Shaping a minibinder for an archaeal DUF4443 protein

The target is a DUF4443 domain-containing protein from a Candidatus Bathyarchaeota archaeon, and this sequence may be just one domain of it: MESGLEPLRILEKVSVEVAPGRRLTYGVVHVLKALELIGSRVGVGRQQLARELNIGEGSARTLIKRLREEGLIVVERGGMRLTERGRKLLAYFMDSMRSMRVPPTPSTVSERNHAVLVRGAAHLIRFGVEQRDAALLAGARGATTLIYDGERFHIPGLERGPEPELSRLLLEGLRPEAGDVIIIGSAEEDWAAEMGAKAAALELLRRMTPPQAP

Its site combines a helix, a short strand and several loops. The starting binder has 93 residues: EEIIEGKNGRIIIEKKEGFYRLDINLIPEDDPSKERRITIELDIDDGKSRSDPDDSLSLYRKLKESVGDDYPDAYALLNAAQNQILILMRRDQ

A model of the two together, with the target as the first chain:
């Protein structure tokens, strides 16, 4: 079984919809954020997780139950922690989808901006529309897609790239290599910008790993 | 008036009373004689973005009906223009 496909399937399995036409209040980005929070802090409990993910207590309980069932976390008196399997899963995404906040620049699209690097995805980018659509569906106001060729960033189909200041911030913060893609999700609030950018990045990562037949 | 230059065309963004007008001029690199011009008008709605997914998909669908897959850079230009409109709306606050 391919290891690259397995990590994304694990996130999706935890985020399975409740019923046809009904949506959980959380999706794959919330699952990833939960792992990040539990892995980076001591004593994360259900209330803190619900607050940090902007989901209800009931949804947080379901998320925790599913994370436990997948062997990704353990629940202890002092809170939750990642298992070895959980740490490996988080490390895969931290390496495959590095991210940072982007402070305002003259070319940033909204008040809050969140950039996510997706390794080796340049060959899948056509127009940037698919990435924008995914970000909008996740709650962002807009998204900007950048391709790094090893020397400069390019905006698909345009003659210009981002201004030098934004380019420098992205180079220093994300350290892209030739063939990498950066998706900048933009919104009036940090949460929406991050959700949009990461949703688009996860969808792009899925396209890099062909789906297996059922 | 803002101008976004693409590899195979350009888009001119003009703010009008109540809407933005997007004039897309598509000039294929391999056959400049197939130049195409398209006008799209986007309502200015109380300063809020036109980023509603249904509205965005409708615009790309309309563009596809007009030019199909013969002018792929048109979609990149429209995407960039929508981002530029958001920037312009922030500056006008």
């Amino acid at each position: 079984m391919e290891s690259g496909l397995e990590p994304l399937r694990i996130l999706e399995k935890v985020s399975v919809e409740v019923a046809p036409g009904r949506r959980l209040t959380y999706g794959v980005v919330h699952v990833l954020k939960a792992l990040e929070l539990i892995g980076s802090r001591v004593g994360v409990g259900r209330q803190q997780l619900a607050r940090e993910l902007n989901i209800g207590e009931g949804s947080a309980r379901t998320l925790i139950k599913r994370l436990r069932e997948e062997g990704l976390i353990v629940v202890e008196r002092g809170g939750m922690r990642l298992t070895e399997r959980g740490r490996k899963l988080l490390a895969y995404f931290m390496d495959s989808m590095r991210s940072m906040r982007v402070p305002p620049t003259p070319s940033t699209v909204s008040e809050r901006n969140h950039a996510v690097l997706v390794r080796g995805a340049a060959h899948l980018i056509r127009f940037g529309v698919e990435q924008r659509d995914a970000a909008l569906l996740a709650g962002a106001r807009g998204a900007t897609t950048l391709i790094y060729d090893g020397e400069r960033f390019h905006i698909p189909g345009l003659e210009r790239g981002p201004e030098p200041e934004l380019s420098r911030l992205l180079l220093e913060g994300l350290r892209p290599e030739a063939g990498d893609v950066i998706i900048i999700g933009s919104a009036e609030e940090d949460w929406a910008a991050e959700m949009g950018a990461k949703a688009a990045a996860l969808e792009l990562l899925r396209r890099m790993t062909p789906p297996q037949a059922p | 008036e803002e101008i976004i230059e693409g590899k195979n065309g350009r888009i001119i963004i003009e703010k009008k009373e109540g809407f933005y007008r997007l004039d897309i001029n598509l000039i294929p690199e391999d056959d400049p004689s197939k130049e195409r011009r398209i006008t799209i008008e986007l309502d200015i709605d109380d300063g809020k973005s036109r980023s509603d997914p249904d509205d965005s998909l409708s615009l790309y669908r309309k563009l596809k009906e007009s030019v199909g897959d013969d002018y792929p850079d048109a979609y990149a230009l429209l995407n960039a223009a929508q981002n530029q409109i958001l920037i312009l709306m922030r500056r006008d606050q």

The binder's second helix runs from the target's Phe127 past Arg132 to the loop around Val109. Its first helix meets target residues Val129, Leu136 and Leu137, and its first strand pairs with the backbone at the target's Glu159.

All structures and binding outcomes here are computed predictions, not measurements. Each mutant is compared with the working design, the best one so far.

We begin with p.Pro72Asp/p.Ala76Ser, replacing two binder residues that rest against the target's Phe127. Predicted binding is greatly reduced, and no reliable complex emerges. An aromatic ring probably favors the original nonpolar neighbors over polar ones, though either substitution could be responsible.

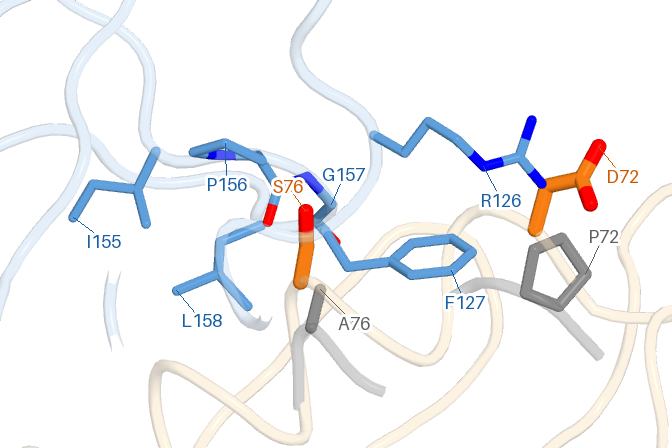
Ser76 and Asp72 are laid onto the earlier pose near target Phe127, with old side chains gray, new ones orange and target residues blue. Only one of the repeated predictions is pictured each time, with dashes for its possible hydrogen bonds; some don't hold up in repeat predictions, and the text doesn't count them.

In p.Ser56Val/p.Asn83Asp, the outgoing Ser56 only grazes the target's helix, while Asn83 touches target Val109 and hydrogen bonds to Arg132 and the Ala143 backbone. Computed binding goes down. Val56 meets the target's Leu136 and Asp83 forms a salt bridge with Arg132, but the Ala143 bond disappears. Aspartate lacks asparagine's hydrogen bond donor, which may matter more than the added charge.

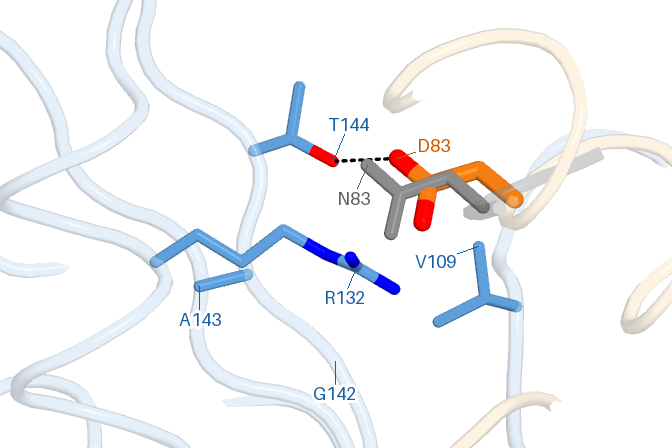
The p.Asn83Asp substitution is shown with target Val109, Arg132 and Ala143.

The mutant p.Ser51Asp/p.Gln82Leu changes a loop serine bonded to the backbone of the target's Arg141 and a glutamine lying against its Arg132. The pair is predicted to be tolerated, with no real gain, and is not kept. Leu82 still leans on Arg132, while Asp51 finds no lasting partner, suggesting that the serine's bond is dispensable.

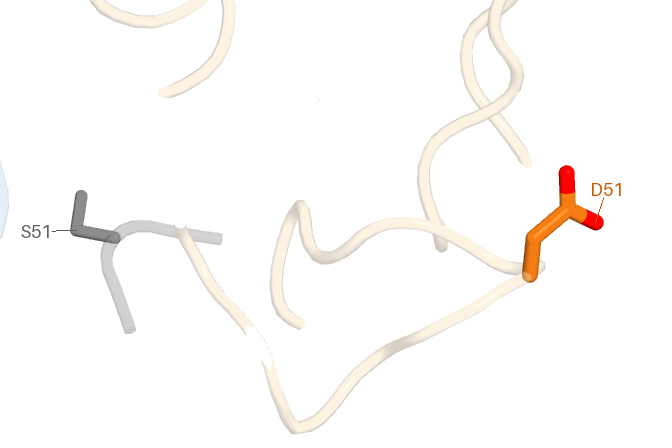
The p.Ser51Asp site, with the old binder laid onto the new pose, has no target residue close enough to draw.

With p.Pro72Asp/p.Ala80Gly, the binder gives up a proline against the target's Phe127 and an alanine against its Leu158. The predicted effect is strongly negative, leaving no dependable binding pose. Glycine removes a nonpolar contact and tends to loosen helices, which could compound the cost of a charge beside Phe127.

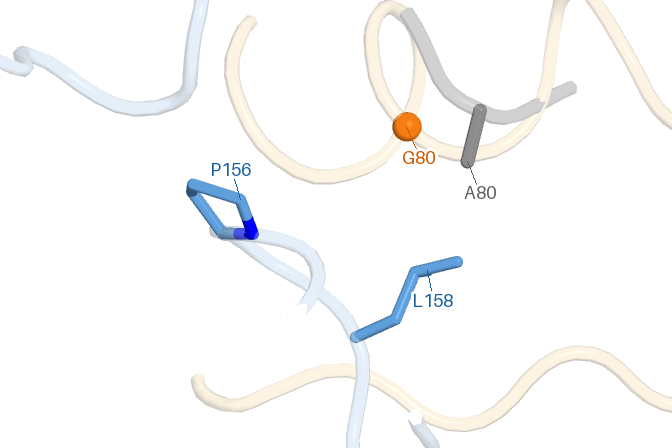
The p.Ala80Gly substitution appears beside target Pro156 and Leu158.

Next is p.Ala76Leu/p.Arg90Lys. Ala76 sits on the target's Phe127, while Arg90 touches target Ser110 and hydrogen bonds to the Thr108 backbone. Computed binding falls steeply, and the binder cannot be placed with confidence. Leucine may be too large for its spot, or lysine may fail to reproduce arginine's bonding geometry despite having the same charge.

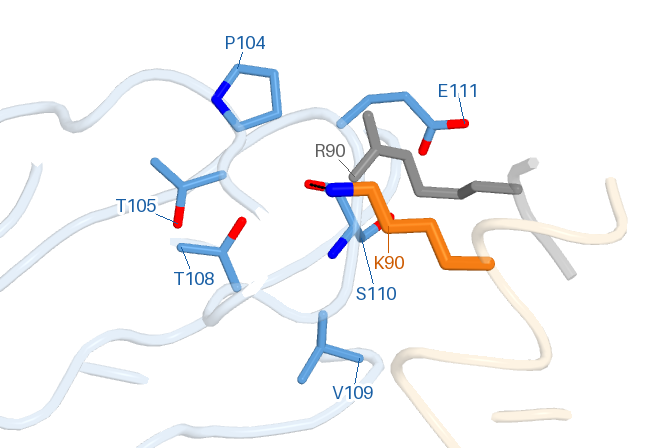
The p.Arg90Lys substitution is drawn with target Thr108, Ser110 and Glu111.

In p.Ile4Leu/p.Ser51Thr, the outgoing isoleucine contacts the target's Leu158, and the serine is the one bonded to its Arg141 backbone. Predicted binding is improved, and this becomes the working design. Leu4 only brushes Leu158, and Thr51 only brushes target Leu136. Elsewhere, binder Lys7 gains a backbone hydrogen bond to target Glu159, and binder Ala76 reaches target Pro156 as Pro72 eases away from Phe127. The new side chains' contacts do not explain the gain, which may reflect a small shift in seating.

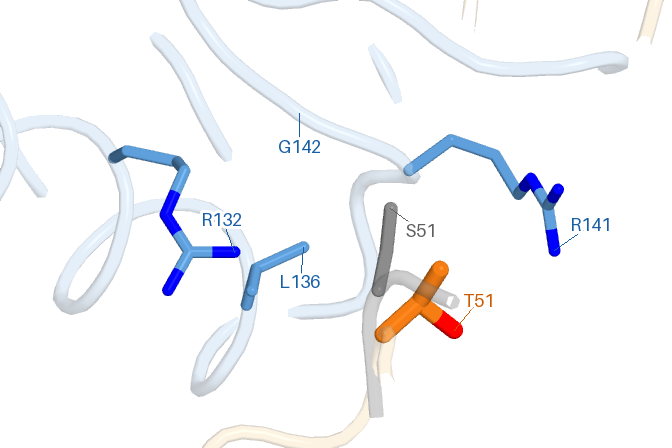
The p.Ser51Thr substitution is shown near target Leu136 and Arg141.

On this background comes p.Pro72Asp/p.Asn83Asp. Pro72 now just skims the target's Phe127, and Asn83 still holds its Val109 and Ala143 backbone. The combination is predicted to be very damaging. Asp72 lies against Phe127, while Asp83 trades the Ala143 bond for a salt bridge to target Arg132 and a hydrogen bond to Thr144. These additions apparently cannot offset the lost backbone bond and a carboxylate pressed against a ring.

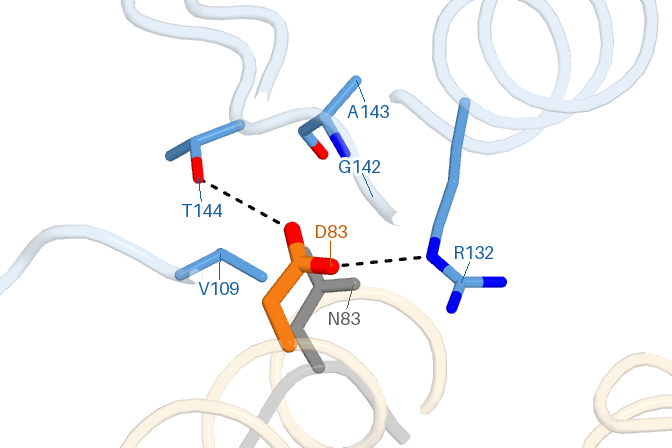
The p.Asn83Asp substitution is seen with target Arg132, Ala143 and Thr144.

The pair p.Pro72Asp/p.Ala76Ser returns, this time with Pro72 lightly touching the target's Phe127 and Ala76 lodged against both Phe127 and Pro156. Computed binding drops sharply. Asp72 forms a salt bridge with target Arg126, and Ser76 bonds to the Phe127 backbone, but binder Ile87 loses touch with target Thr108. Shedding water from these polar groups may cost more than their bonds repay.

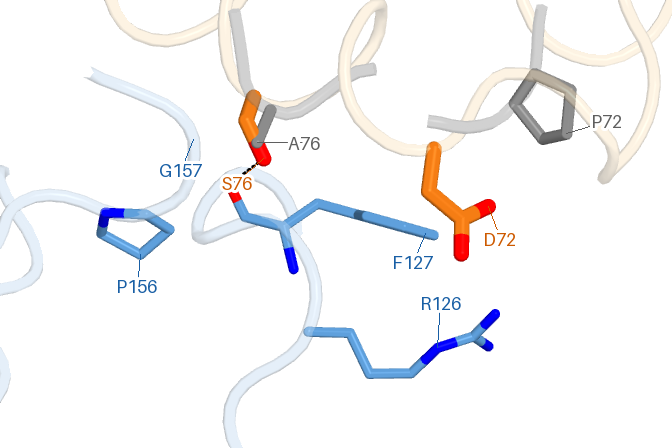
The p.Pro72Asp/p.Ala76Ser pair is shown with target Arg126, Phe127 and Pro156.

The mutant p.Ala80Asn/p.Asn83Asp alters the alanine against the target's Leu158 and the asparagine at its Val109 and Ala143. The predicted effect is negative. Asn80 keeps the Leu158 contact and adds a hydrogen bond to the backbone of target Pro156. Asp83 again pairs with target Arg132 and loses Ala143, and that recurring loss makes it the likelier cause.

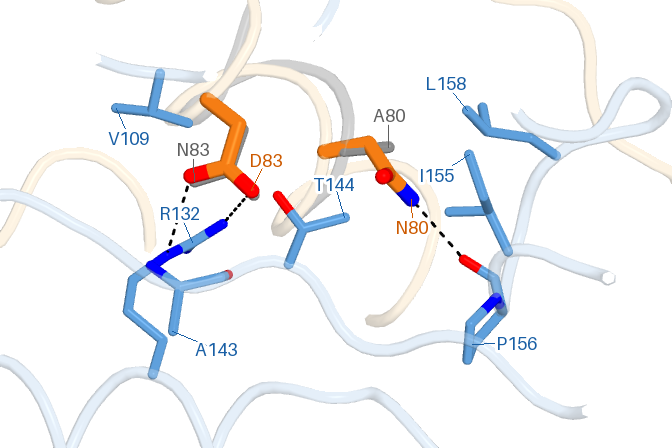
The p.Ala80Asn/p.Asn83Asp pair is drawn with target Arg132, Ala143, Pro156 and Leu158.

In p.Ala76Phe/p.Ala80Phe, aromatic rings replace the alanines facing the target's Phe127, Pro156 and Leu158. Predicted binding is severely reduced, with no trustworthy pose. The binder's helix lies close to the target here, so one or both rings probably have nowhere to go.

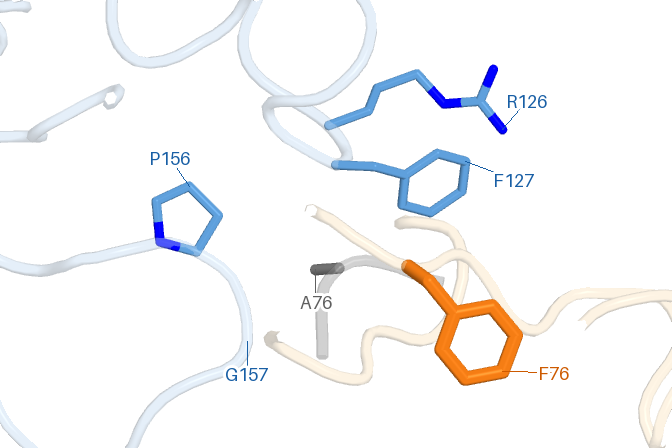
The p.Ala76Phe substitution is laid onto the earlier pose near target Phe127 and Pro156.

With p.Leu4Glu/p.Ala76Gly, the binder changes a leucine grazing the target's Leu158 and the alanine at its Phe127 and Pro156. Computed binding goes far down. Glu4 rests on Leu158 and forms a salt bridge with target Arg160, but Gly76 makes only faint contact. A plausible reading is that alanine's methyl group both fills a small space and steadies the helix.

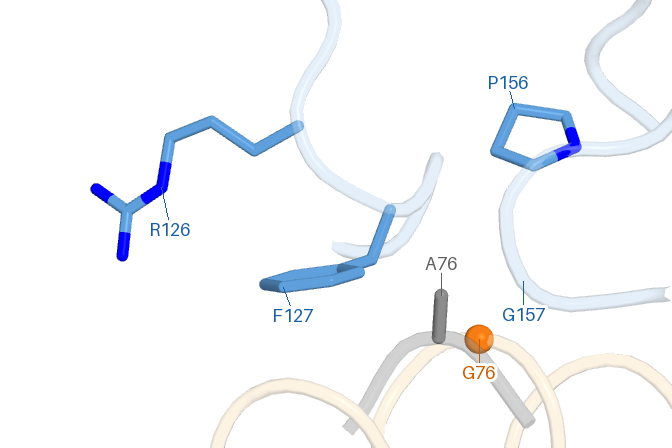
The p.Ala76Gly substitution is shown beside target Phe127, Pro156 and Gly157.

The mutant p.Gly6Arg/p.Asn83Phe replaces a strand glycine skirting the target's Gly157 to Glu159, along with the asparagine bonded to its Ala143 backbone. The predicted effect is heavily negative, and no convincing complex forms. Phenylalanine cannot supply that hydrogen bond, and arginine may crowd the strand pairing.

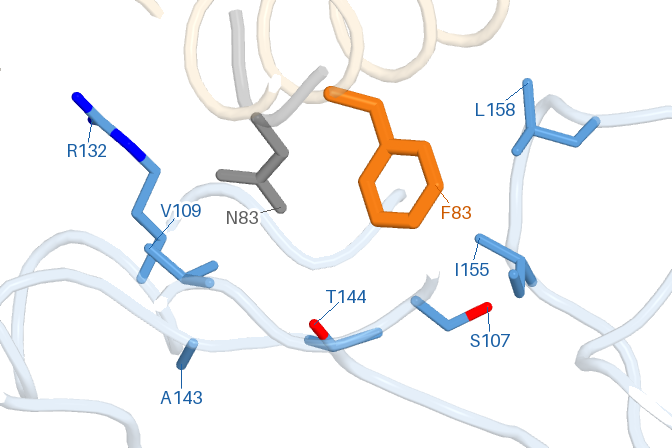
The p.Asn83Phe substitution appears among target Val109, Arg132 and Ala143.

In p.Gly6Arg/p.Thr51Tyr, the same glycine changes together with the threonine that brushes the target's Leu136. This is predicted to be highly damaging, and the binder's placement is uncertain. Arg6 is common to both mutants involving this glycine, hinting that the strand has little room there, though Tyr51 may contribute.

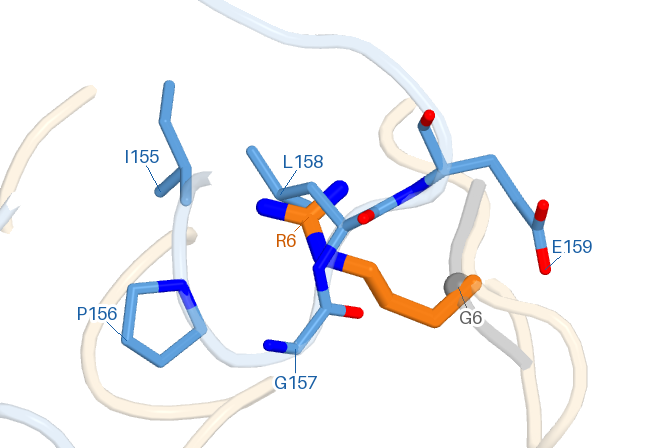
The p.Gly6Arg substitution is laid onto the earlier pose near target Gly157, Leu158 and Glu159.

Next, p.Pro53Leu/p.Ala80Asn replaces a first-helix proline touching the target's Leu137 and the alanine against its Leu158. Computed binding goes up, and both substitutions enter the working design. Leu53 spreads across target Asp133, Leu136 and Leu137, while Asn80 bonds to the Pro156 backbone and retains Leu158. Binder Ser56 also gains a hydrogen bond to target Arg132, and Pro72 settles back onto Phe127. Fuller coverage of the leucine patch and the added backbone bond could both help, but their shares cannot be separated.

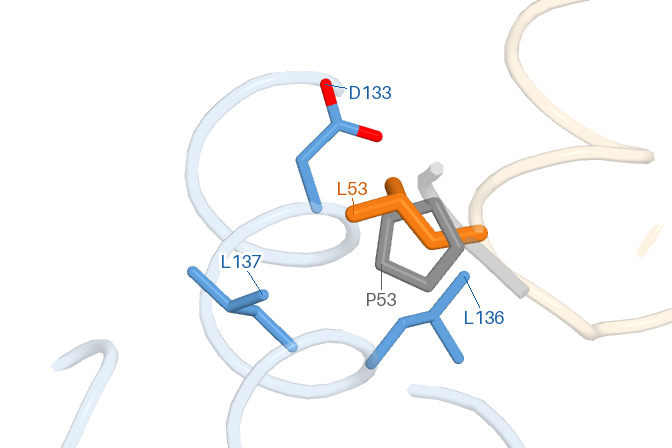
The p.Pro53Leu substitution is shown with target Asp133, Leu136 and Leu137.

The mutant p.Asn80Leu/p.Ile87Thr changes that new asparagine, at the target's Pro156 and Leu158, and an isoleucine resting on its Ser107 and Val109. Predicted binding is much reduced, and no reliable pose remains. Leucine cannot make the side-chain bond to Pro156 and may fit poorly, while threonine offers Val109 less nonpolar surface.

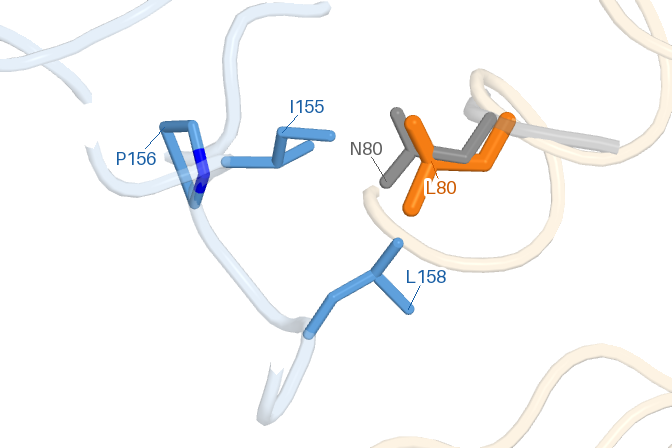
The p.Asn80Leu substitution is drawn with target Ile155, Pro156 and Leu158.

In p.Pro72Tyr/p.Arg90Glu, the outgoing proline lies on the target's Phe127, and the arginine bonds to its Thr108 backbone beside Ser110 and Glu111. The predicted effect is strongly negative. Tyr72 contacts Phe127 and hydrogen bonds to target Arg126. Glu90 gains a salt bridge with target Arg141, but loses the Thr108 bond and sits near the acidic Glu111 and Glu188. Repulsion is a likely contributor, although losing the rigid proline may also matter.

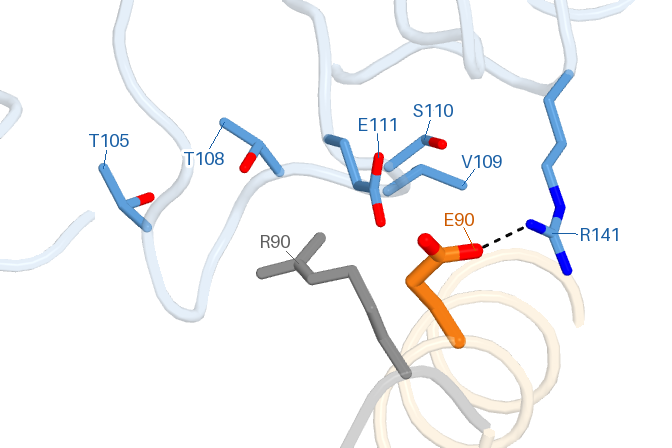
The p.Arg90Glu substitution is shown with target Thr108, Glu111 and Arg141.

The best design overall carries p.Ile4Leu/p.Ser51Thr/p.Pro53Leu/p.Ala80Asn. Its modelled interface is confident, and its predicted binding is far better than the starting binder's: EEILEGKNGRIIIEKKEGFYRLDINLIPEDDPSKERRITIELDIDDGKSRTDLDDSLSLYRKLKESVGDDYPDAYALLNNAQNQILILMRRDQ

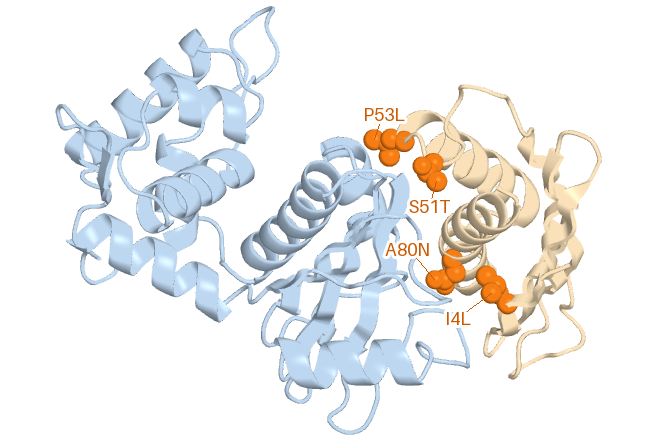
The final complex shows the target in pale blue and the binder in pale orange, with side chains that differ from the start as orange spheres.

Because the substitutions came in pairs, the lessons for single positions are inferences. The predictions favor a closely fitting second helix, with compact, nonpolar Pro72 and Ala76 joining Tyr75 on the target's Phe127. Further along, they favor side chains that hydrogen bond to the target's backbone: binder Asn80 to Pro156, Asn83 to Ala143 and Arg90 to Thr108. Nonpolar packing supports these bonds, with binder Leu53 on target Leu136 and Leu137, Tyr60 on Val129, and Leu86 and Ile87 on Val109. Neutral polar groups at binder positions 56, 82 and 83 serve the target's Arg132, while the first strand pairs with its Glu159 backbone and keeps glycine at position 6.

On the binder, the predictions argue against acidic residues at 72, 83 and 90, anything larger or smaller than alanine at 76, bulky side chains at 6 and 83, and glycine or large hydrophobic residues at 80. Every mutant whose new side chain forms a salt bridge has lower predicted binding, so close fit and backbone hydrogen bonds look like the better guide for this target.